Designing a minibinder for a DUF302 domain-containing protein

A glutamine sits on a helix in the middle of this binding site, with acidic and hydrophobic side chains on the turns to either side of it. It belongs to the target, a DUF302 domain-containing protein from an Ignavibacteria bacterium, and the sequence shown may be just one domain of that protein. Every structure and outcome here is computed, and none rests on a binding measurement.

Target sequence: MNYTIQLNKKFDEVLKEIEAVTEKYSFRIQHIHNVSDILKEKGFDIDRYAIIEICNPRFAFAVLSKNKNYGSILPCKLLLYEKEGKLFLSAPNPLEVVEKLEMNDIKEITQQVEQIIKDILLELEK

Starting binder, 64 residues: SRADMERLLKNPEIRREFEEFVRIYRERGGDPSISEETLFLILFVMASAGYPPARIVNTLIRNQ

The predicted pose of the binder on its target:
């Protein structure tokens, strides 16, 4: 289950703000995938959609130090998309993912990172 | 790793911060089965994101 909020802002306003907001929490943007643009180049038209990869290096280190295959949950992702004239920002619930994958030795740290992600979304909502 | 933790804890400011974090956690009924290494990694990540120890502990306790 994702944590999803509706934003009363324009897509490009969020893109301008998101780097500064994530950096307050020591998350760096690794990449922004403009998925709808890529699909449009291939003839598939969808509402504007971006996947924003964010990384906290200390969290990545902690996760990969436990098990190299835990890299499958990295990097953390934010989903920014339009739907029916509205703008949404969504993040996977990382604790739910870790619990489903039985990654019990990173459960507590992942729960803390979930709180960071929620705080990032709330700050972008303002 | 344990070796990385021990290296960082040679810094007395880091050691004091970690000891305070562990103390707050235990005073609030923290789970004794959670290793010091896990608690250190939590503090290591969350302090970098600007979270004070009491808030980190609240999240840990809420989900026990």
């Amino acid at each position: 289950m994702n944590y999803t909020i509706q934003l009363n802002k324009k897509f490009d306003e969020v893109l301008k703000e998101i780097e500064a907001v994530t950096e307050k929490y020591s998350f760096r943007i690794q990449h922004i995938h403009n998925v709808s643009d890529i699909l449009k180049e291939k003839g598939f038209d969808i509402d504007r959609y971006a996947i924003i990869e964010i990384c906290n290096p200390r969290f990545a280190f902690a996760v990969l130090s436990k098990n190299k295959n835990y890299g499958s949950i990295l990097p953390c992702k934010l989903l920014l998309y339009e739907k029916e004239g509205k703008l949404f920002l969504s993040a996977p619930n990382p604790l739910e993912v870790v619990e489903k994958l039985e990654m019990n030795d990173i459960k507590e740290i992942t729960q803390q990172v979930e709180q960071i992600i929620k705080d990032i979304l709330l700050e972008l909502e303002k | 790793s344990r070796a990385d933790m021990e290296r960082l804890l040679k810094n007395p400011e880091i050691r004091r911060e970690f000891e305070e974090f562990v103390r707050i956690y235990r005073e609030r009924g923290g789970d004794p089965s959670i290793s010091e290494e896990t608690l250190f990694l939590i503090l290591f990540v969350m302090a970098s994101a600007g979270y004070p120890p009491a808030r980190i502990v609240n999240t840990l306790i809420r989900n026990q």

The glutamine is target Q112, and its helix also carries E108, I109, Q111, Q115, I116 and D119. Target R58, F59 and A62 form a neighbouring patch, with Y25 and S26 nearby. The binder lays helix 3 across both regions and sets helix 4 against the Q112 helix. Mutations are always in the binder, and each variant is compared with the baseline, the best design up to that point.

What does T59->E do in helix 4, where the threonine rests against target Q112? It is predicted to impair binding severely, and the starting design remains the baseline. The variant cannot be placed on the target with confidence, so there are no new contacts to read. One possibility is that a longer, negatively charged side chain is a poor match for a target helix that already bears several acidic residues.

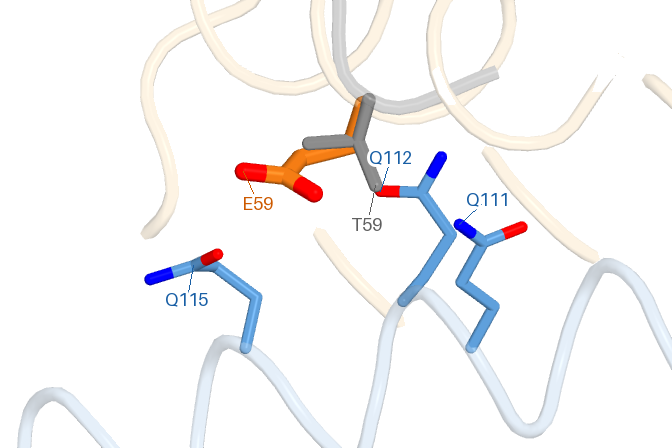
T59->E is laid onto the earlier design's pose near target Q111, Q112 and Q115, with the old side chain in gray, the new one in orange and target residues in blue. In every panel, a dashed line is a polar contact in that particular model; only those that persist from model to model count as bonds in the text.

How does the design respond to L60->A, which shortens a helix 4 leucine lying against target E108? This variant underperforms in silico and is dropped. The binder adopts a different pose, in which A60 only grazes the target's F44. In this sequence, the leucine may help hold the original arrangement in place.

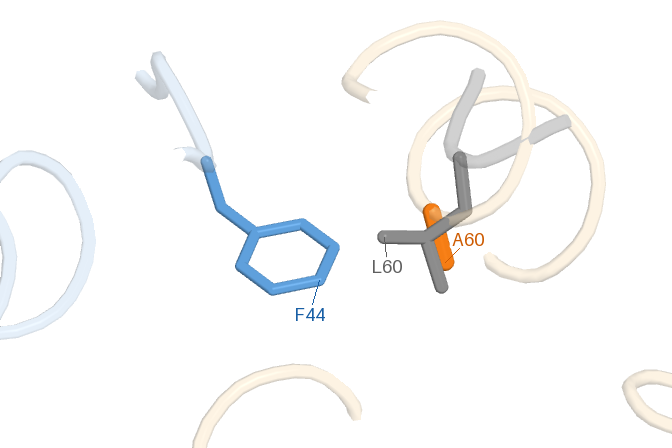
L60->A is shown near target F44, with the old binder laid onto the new pose.

What happens with I42->T + M46->G in helix 3, where I42 contacts target E108, I109 and Q112, and M46 contacts target Q112 and I116? The pair outperforms the starting design in silico by a wide margin and becomes the baseline. T42 still leans on target Q112, which G46 hardly reaches. Elsewhere, binder T38 gains a hydrogen bond to target K66 and a contact with E108, and binder L41 meets target F61, while binder Y51 loses its packing against target Y25. Smaller side chains facing Q112 plausibly let helix 3 settle more comfortably along the target, though the effect cannot be assigned to either mutation alone.

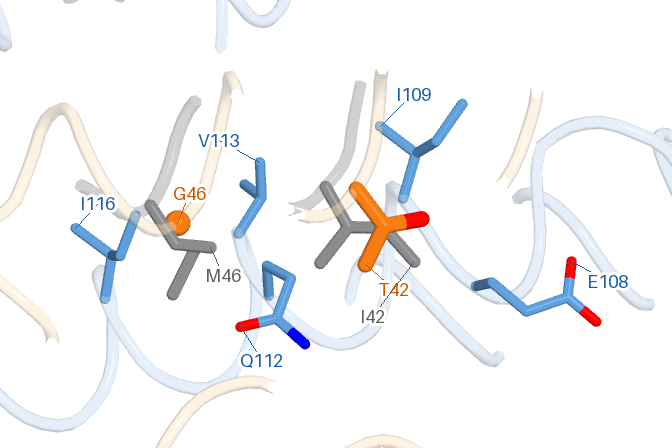
I42->T + M46->G is shown with target E108, I109, Q112, V113 and I116.

What comes of L41->P + L60->Y, given that L41 in helix 3 touches target F61, A62 and I109, and L60 touches target E108? The combination is predicted to impair binding and is not kept. Y60 stays against E108, but P41 retains only a faint contact with I109. Binder I34 and T38 both lose E108, and the hydrogen bond from T38 to target K66 disappears. Proline offers less hydrophobic surface than leucine and can distort a helix, which makes it a reasonable suspect, although the tyrosine may contribute too.

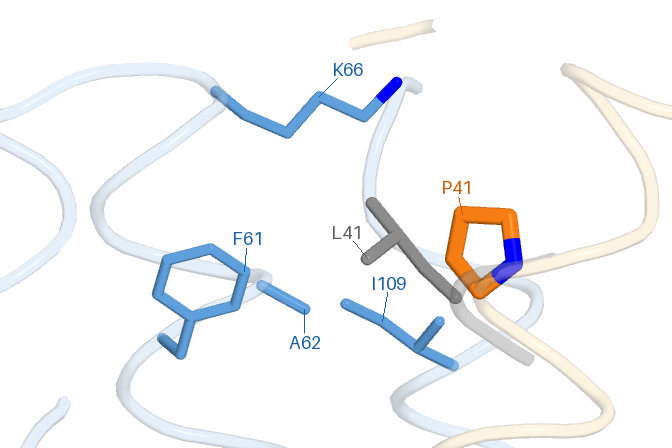
L41->P is shown with target F61, A62, K66 and I109.

How does G46->Q + R55->L fare, replacing a glycine that just brushes target Q112 and a helix 4 arginine that forms a salt bridge with target D119? It underperforms heavily in silico, so the baseline stands. No reliable pose emerges. Glutamine may crowd the space beside Q112, and leucine cannot pair with the charge of D119, but this variant does not separate the two explanations.

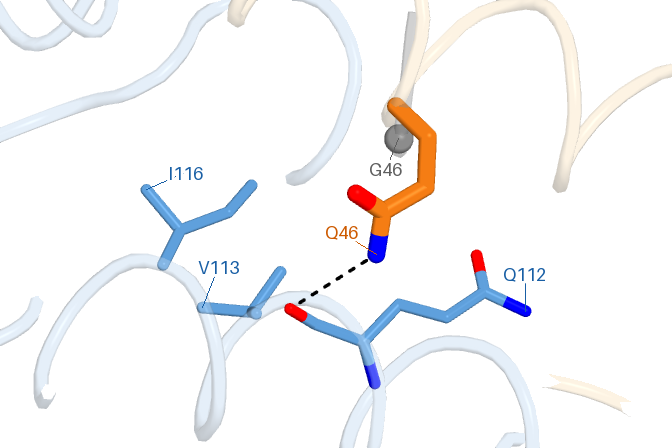
G46->Q is shown with target Q112, V113 and I116.

What is the effect of L60->F, which puts an aromatic ring where leucine meets target E108? The mutation is predicted to impair binding, and the leucine stays. F60 also lies against E108, but binder I34 no longer does. The same contact was lost in the variant containing Y60, which suggests that a large ring here disturbs the way the binder gathers around E108.

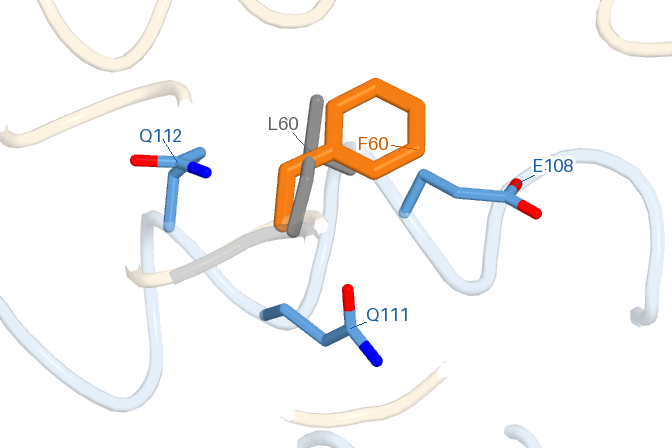
L60->F is shown with target E108, Q111 and Q112.

What do E37->D + F44->W do to helix 3? In the baseline, E37 scarcely reaches target K66, while binder F44 lies against target R58 and F61 and makes a backbone hydrogen bond to R58. The variant performs about level with the baseline in silico and is not adopted. D37 forms a salt bridge with K66 and W44 keeps the phenylalanine's contacts, but binder L41 loses its contact with F61. Gains and losses may cancel, or each may matter little: a salt bridge open to water often adds less than its appearance suggests.

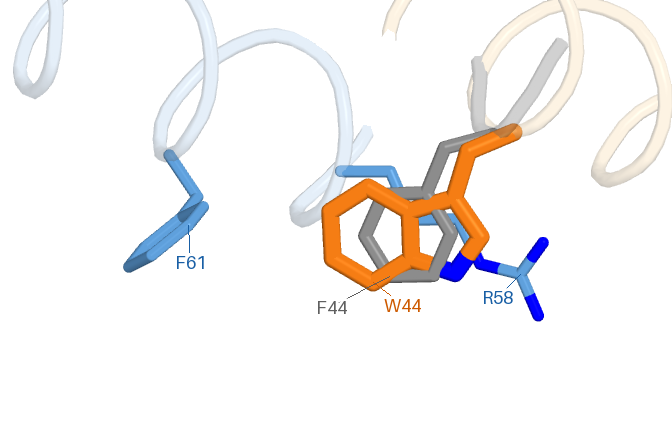
F44->W is shown with target R58 and F61.

What follows from I34->F + R55->E, when the loop residue I34 rests on target E108 and R55 pairs with target D119? This variant underperforms in silico and is set aside. F34 still contacts E108, but E55 now places a negative charge close to D119, and binder T38 loses its hydrogen bond to target K66. Turning attraction into repulsion is a likely cost, although the larger loop residue could share the responsibility.

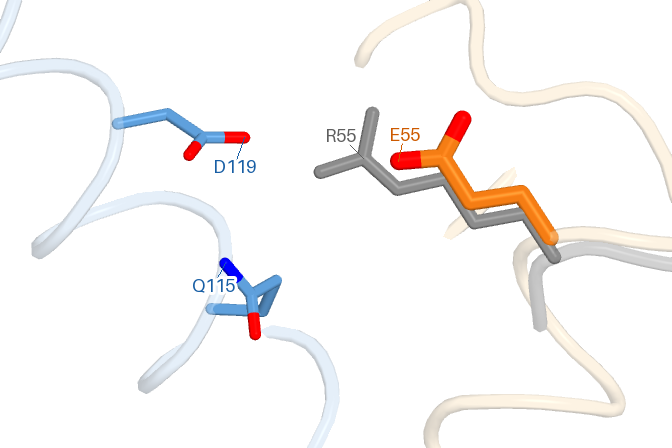
R55->E is shown with target Q115 and D119.

How does helix 3 take A47->Q + S48->Q? A47 has only a glancing contact with target R58, whereas S48 lies against R58, hydrogen bonds to target N56 and makes a backbone hydrogen bond to target S26. The pair is predicted to impair binding greatly, and neither mutation is kept. Q47 remains at the fringe of R58. Q48 keeps the bond to S26, presses against S26 and R58, and bonds to the R58 backbone, but the link to N56 is gone, and binder A49 loses its packing on target Y25. The small serine may fit this corner in a way that a longer polar side chain cannot, though the two glutamines are only tested together.

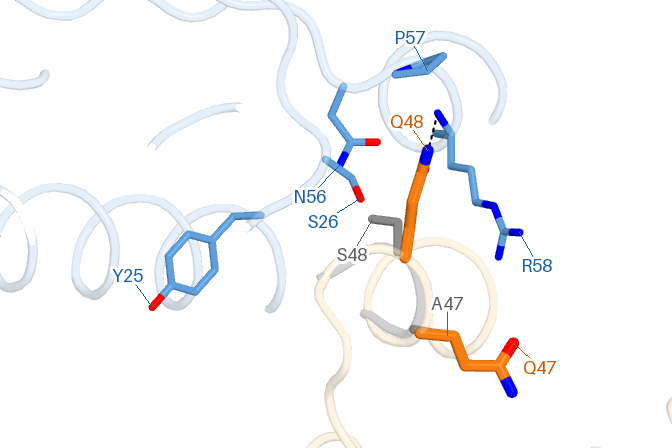
A47->Q + S48->Q is shown with target Y25, S26, N56, P57 and R58.

What does L60->A do in the baseline carrying T42 and G46, where the leucine still lies against target E108? Here it is predicted to improve binding, and the variant becomes the new baseline. A60 stays in contact with E108, and binder T42 now reaches that residue too. Binder T59 gains a backbone hydrogen bond to target Q111, and binder R62 gains a salt bridge with target E114. The contacts of binder T38 with E108 and binder N63 with Q111 are lost.

The same mutation underperforms in silico on the starting design, so its effect depends on what occupies positions 42 and 46. One reading is that, with helix 3 already slimmed, a shorter side chain lets helix 4 settle against the target without changing the overall pose.

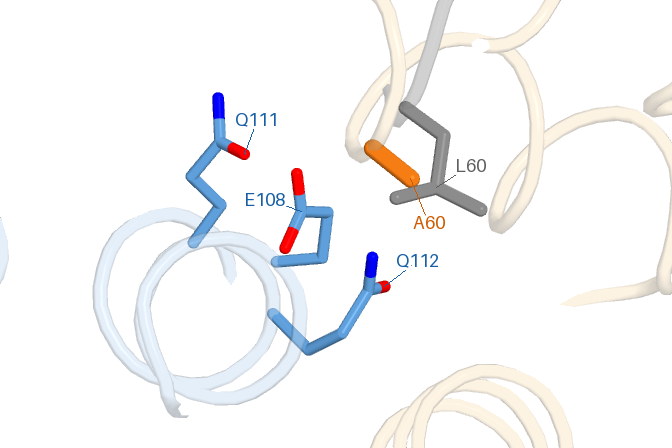
L60->A is shown with target E108, Q111 and Q112.

What happens with T59->F, now that the threonine contacts target Q111 and Q112 and makes a backbone hydrogen bond to Q111? The variant underperforms the new baseline in silico and is discarded. F59 lies against target Q112 and Q115, with neither the packing nor the bond to Q111. The ring is probably too large to sit among these glutamines as threonine does.

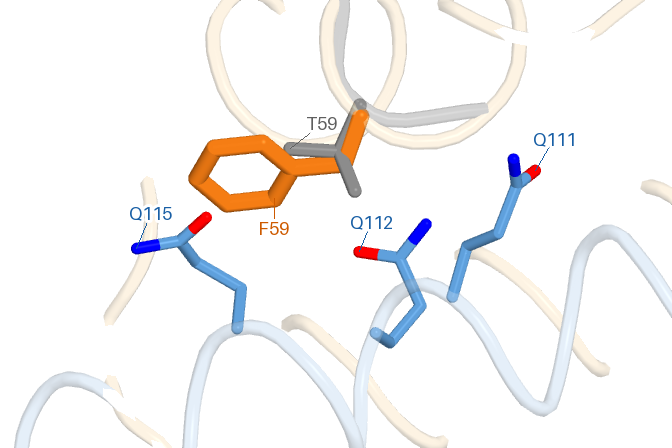
T59->F is shown with target Q111, Q112 and Q115.

How does I56->V affect helix 4, where the isoleucine touches target Q112 and makes a backbone hydrogen bond to it? Predicted binding is essentially unchanged, and the baseline keeps I56. V56 preserves both interactions, and binder V45 picks up a contact with Q112. Valine is branched and hydrophobic like isoleucine, so the missing carbon seems to matter little.

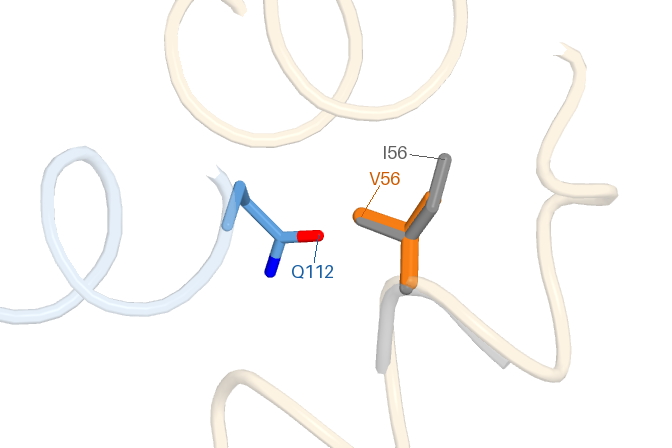
I56->V is shown with target Q112.

What does T59->E do on the present baseline, with the threonine nestled against target Q111 and Q112 and bonded through its backbone to Q111? As on the starting design, it underperforms by a large margin in silico and is rejected. This time there is a pose to inspect: E59 keeps the backbone bond, but its packing moves from Q111 and Q112 to target Q115. Together with the phenylalanine result, this suggests that the position suits a compact side chain. The added charge may explain why glutamate fares especially poorly, although the contacts reveal no specific repulsion.

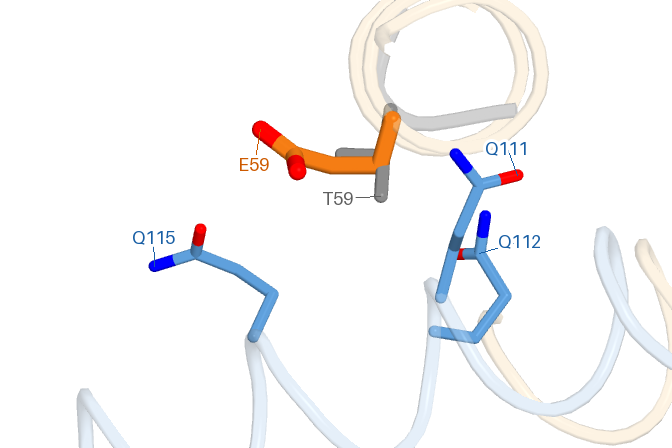
T59->E is shown with target Q111, Q112 and Q115.

What is the result of I34->T, which makes a polar residue of the loop isoleucine resting on target E108? It is predicted to impair binding, so I34 remains. T34 hydrogen bonds to E108, and the binder's own Y25 also touches and bonds to that glutamate, while binder N63 loses its backbone hydrogen bond to target K107. New hydrogen bonds must repay the cost of taking polar groups out of water, and here they may fail to make up for the lost isoleucine packing and the bond to K107.

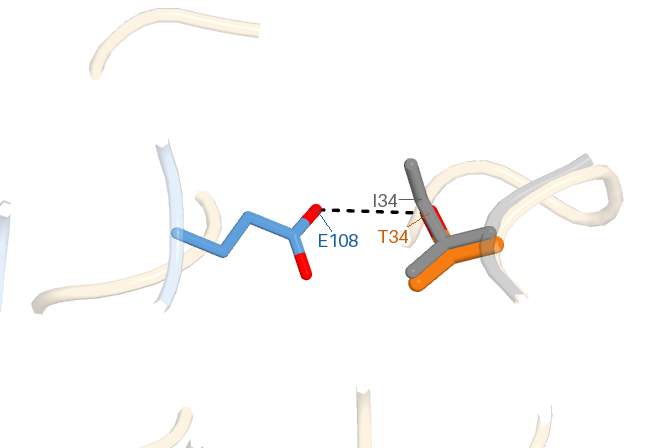
I34->T is shown with target E108.

How does A49->T fare in helix 3, where the alanine sits against target Y25 and I116? The variant underperforms in silico and is not carried forward. T49 touches the same residues, and binder V45 gains a contact with target Q112. However, binder Y51 loses its packing on target Q115, and the salt bridge from binder R62 to target E114 breaks. The branched side chain may nudge the binder enough to loosen contacts some distance away.

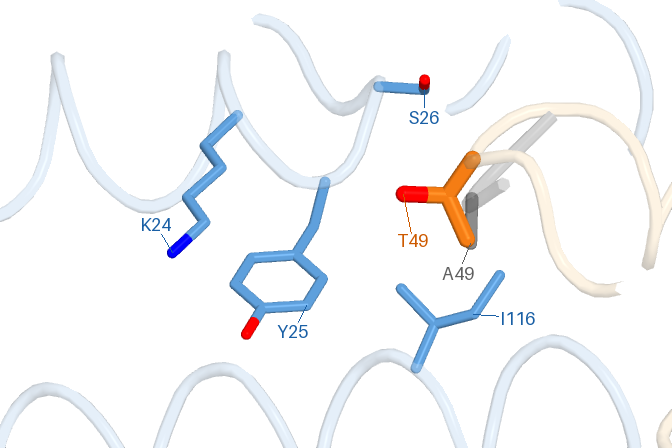
A49->T is shown with target K24, Y25, S26 and I116.

What comes of V45->A + N63->H, where V45 in helix 3 fits against target R58, F59 and I109, and N63 in the terminal loop makes a backbone hydrogen bond to target K107? Together they are predicted to impair binding, and the baseline holds. H63 keeps the bond to K107, but A45 only skims target R58, I109 and I116. Binder R62 loses both its salt bridge with target E114 and its closeness to the like-charged target K118, and binder S1 gains a backbone hydrogen bond to target S65. Lost hydrophobic packing at position 45 is the most direct explanation, though the histidine cannot be ruled out.

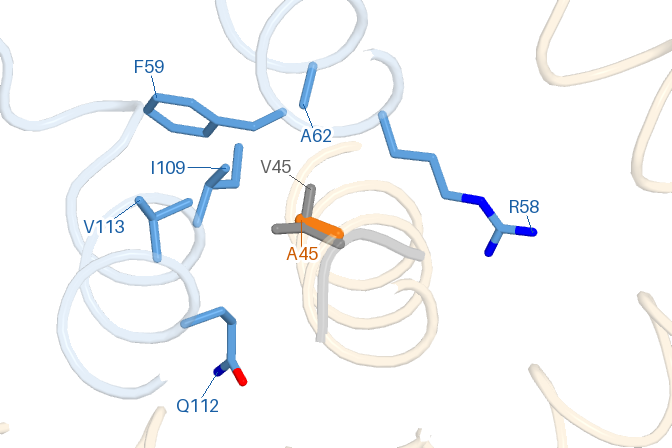
V45->A is shown with target R58, F59, A62, I109, Q112 and V113.

What does I56->P do at the helix 4 position that both contacts target Q112 and bonds to it through the backbone? It underperforms drastically in silico and is not kept. The modelled complex is too uncertain for its contacts to be read. Since valine is tolerated here, the likely problem is proline's backbone: it lacks the amide hydrogen used in helical hydrogen bonding and may distort helix 4.

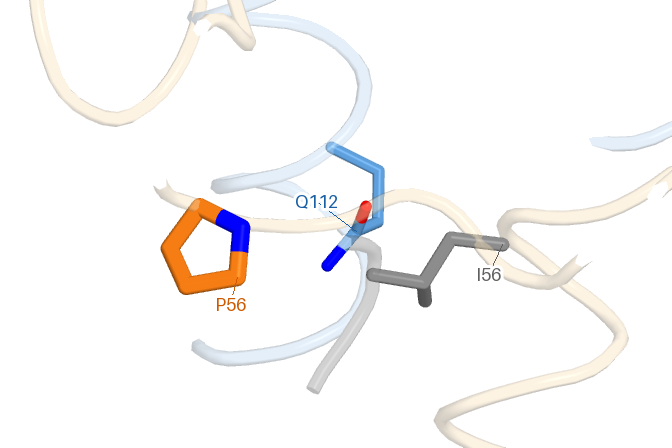
I56->P is laid onto the earlier design's pose beside target Q112.

The best design overall carries I42->T + M46->G + L60->A. It far outperforms the starting design in silico, and its interface is predicted with confidence.

Final binder: SRADMERLLKNPEIRREFEEFVRIYRERGGDPSISEETLFLTLFVGASAGYPPARIVNTAIRNQ

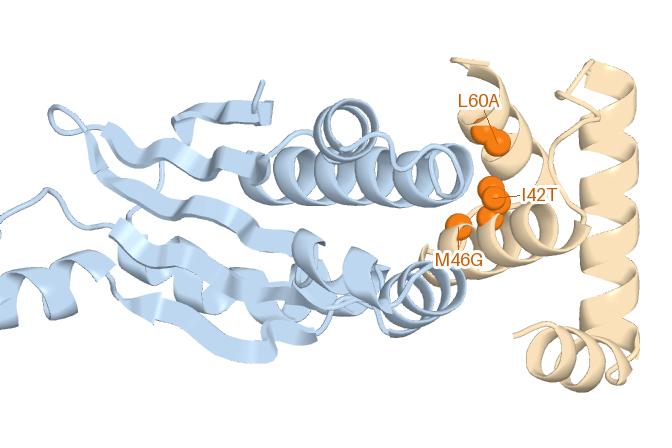
The whole final complex is shown with the target in pale blue, the binder in pale orange and the side chains that differ from the start as orange spheres.

The predictions favor a binder that leaves room around target Q112 and E108. That means small side chains at binder positions 42 and 46, tested as the pair T42 and G46, and alanine at 60 once that pair is present. Compact residues are also favored at binder T59, against target Q111 and Q112, and at binder A49, against target Y25 and I116. Binder position 56 accepts either isoleucine or valine next to Q112.

Around this close fit, the predictions favor hydrophobic packing from binder L41 and V45 on the patch formed by target R58, F59, F61, A62 and I109, along with an aromatic residue at binder position 44 and isoleucine at 34 beside target E108. The favored polar contacts include binder S48 with target S26 and N56, and the positive charge of binder R55 opposite target D119. Support for positions 41, 44, 45, 48 and 55 comes from paired mutations and is therefore less certain.

The changes to avoid in the binder, on these predictions, are proline in the interface helices, glutamate or phenylalanine at 59, aromatic rings at 60, added bulk at positions 46 to 49, and a negative charge facing target D119. An extra hydrogen bond or salt bridge does not by itself improve predicted binding, and this target appears to reward side chains sized to let both helices lie close against it.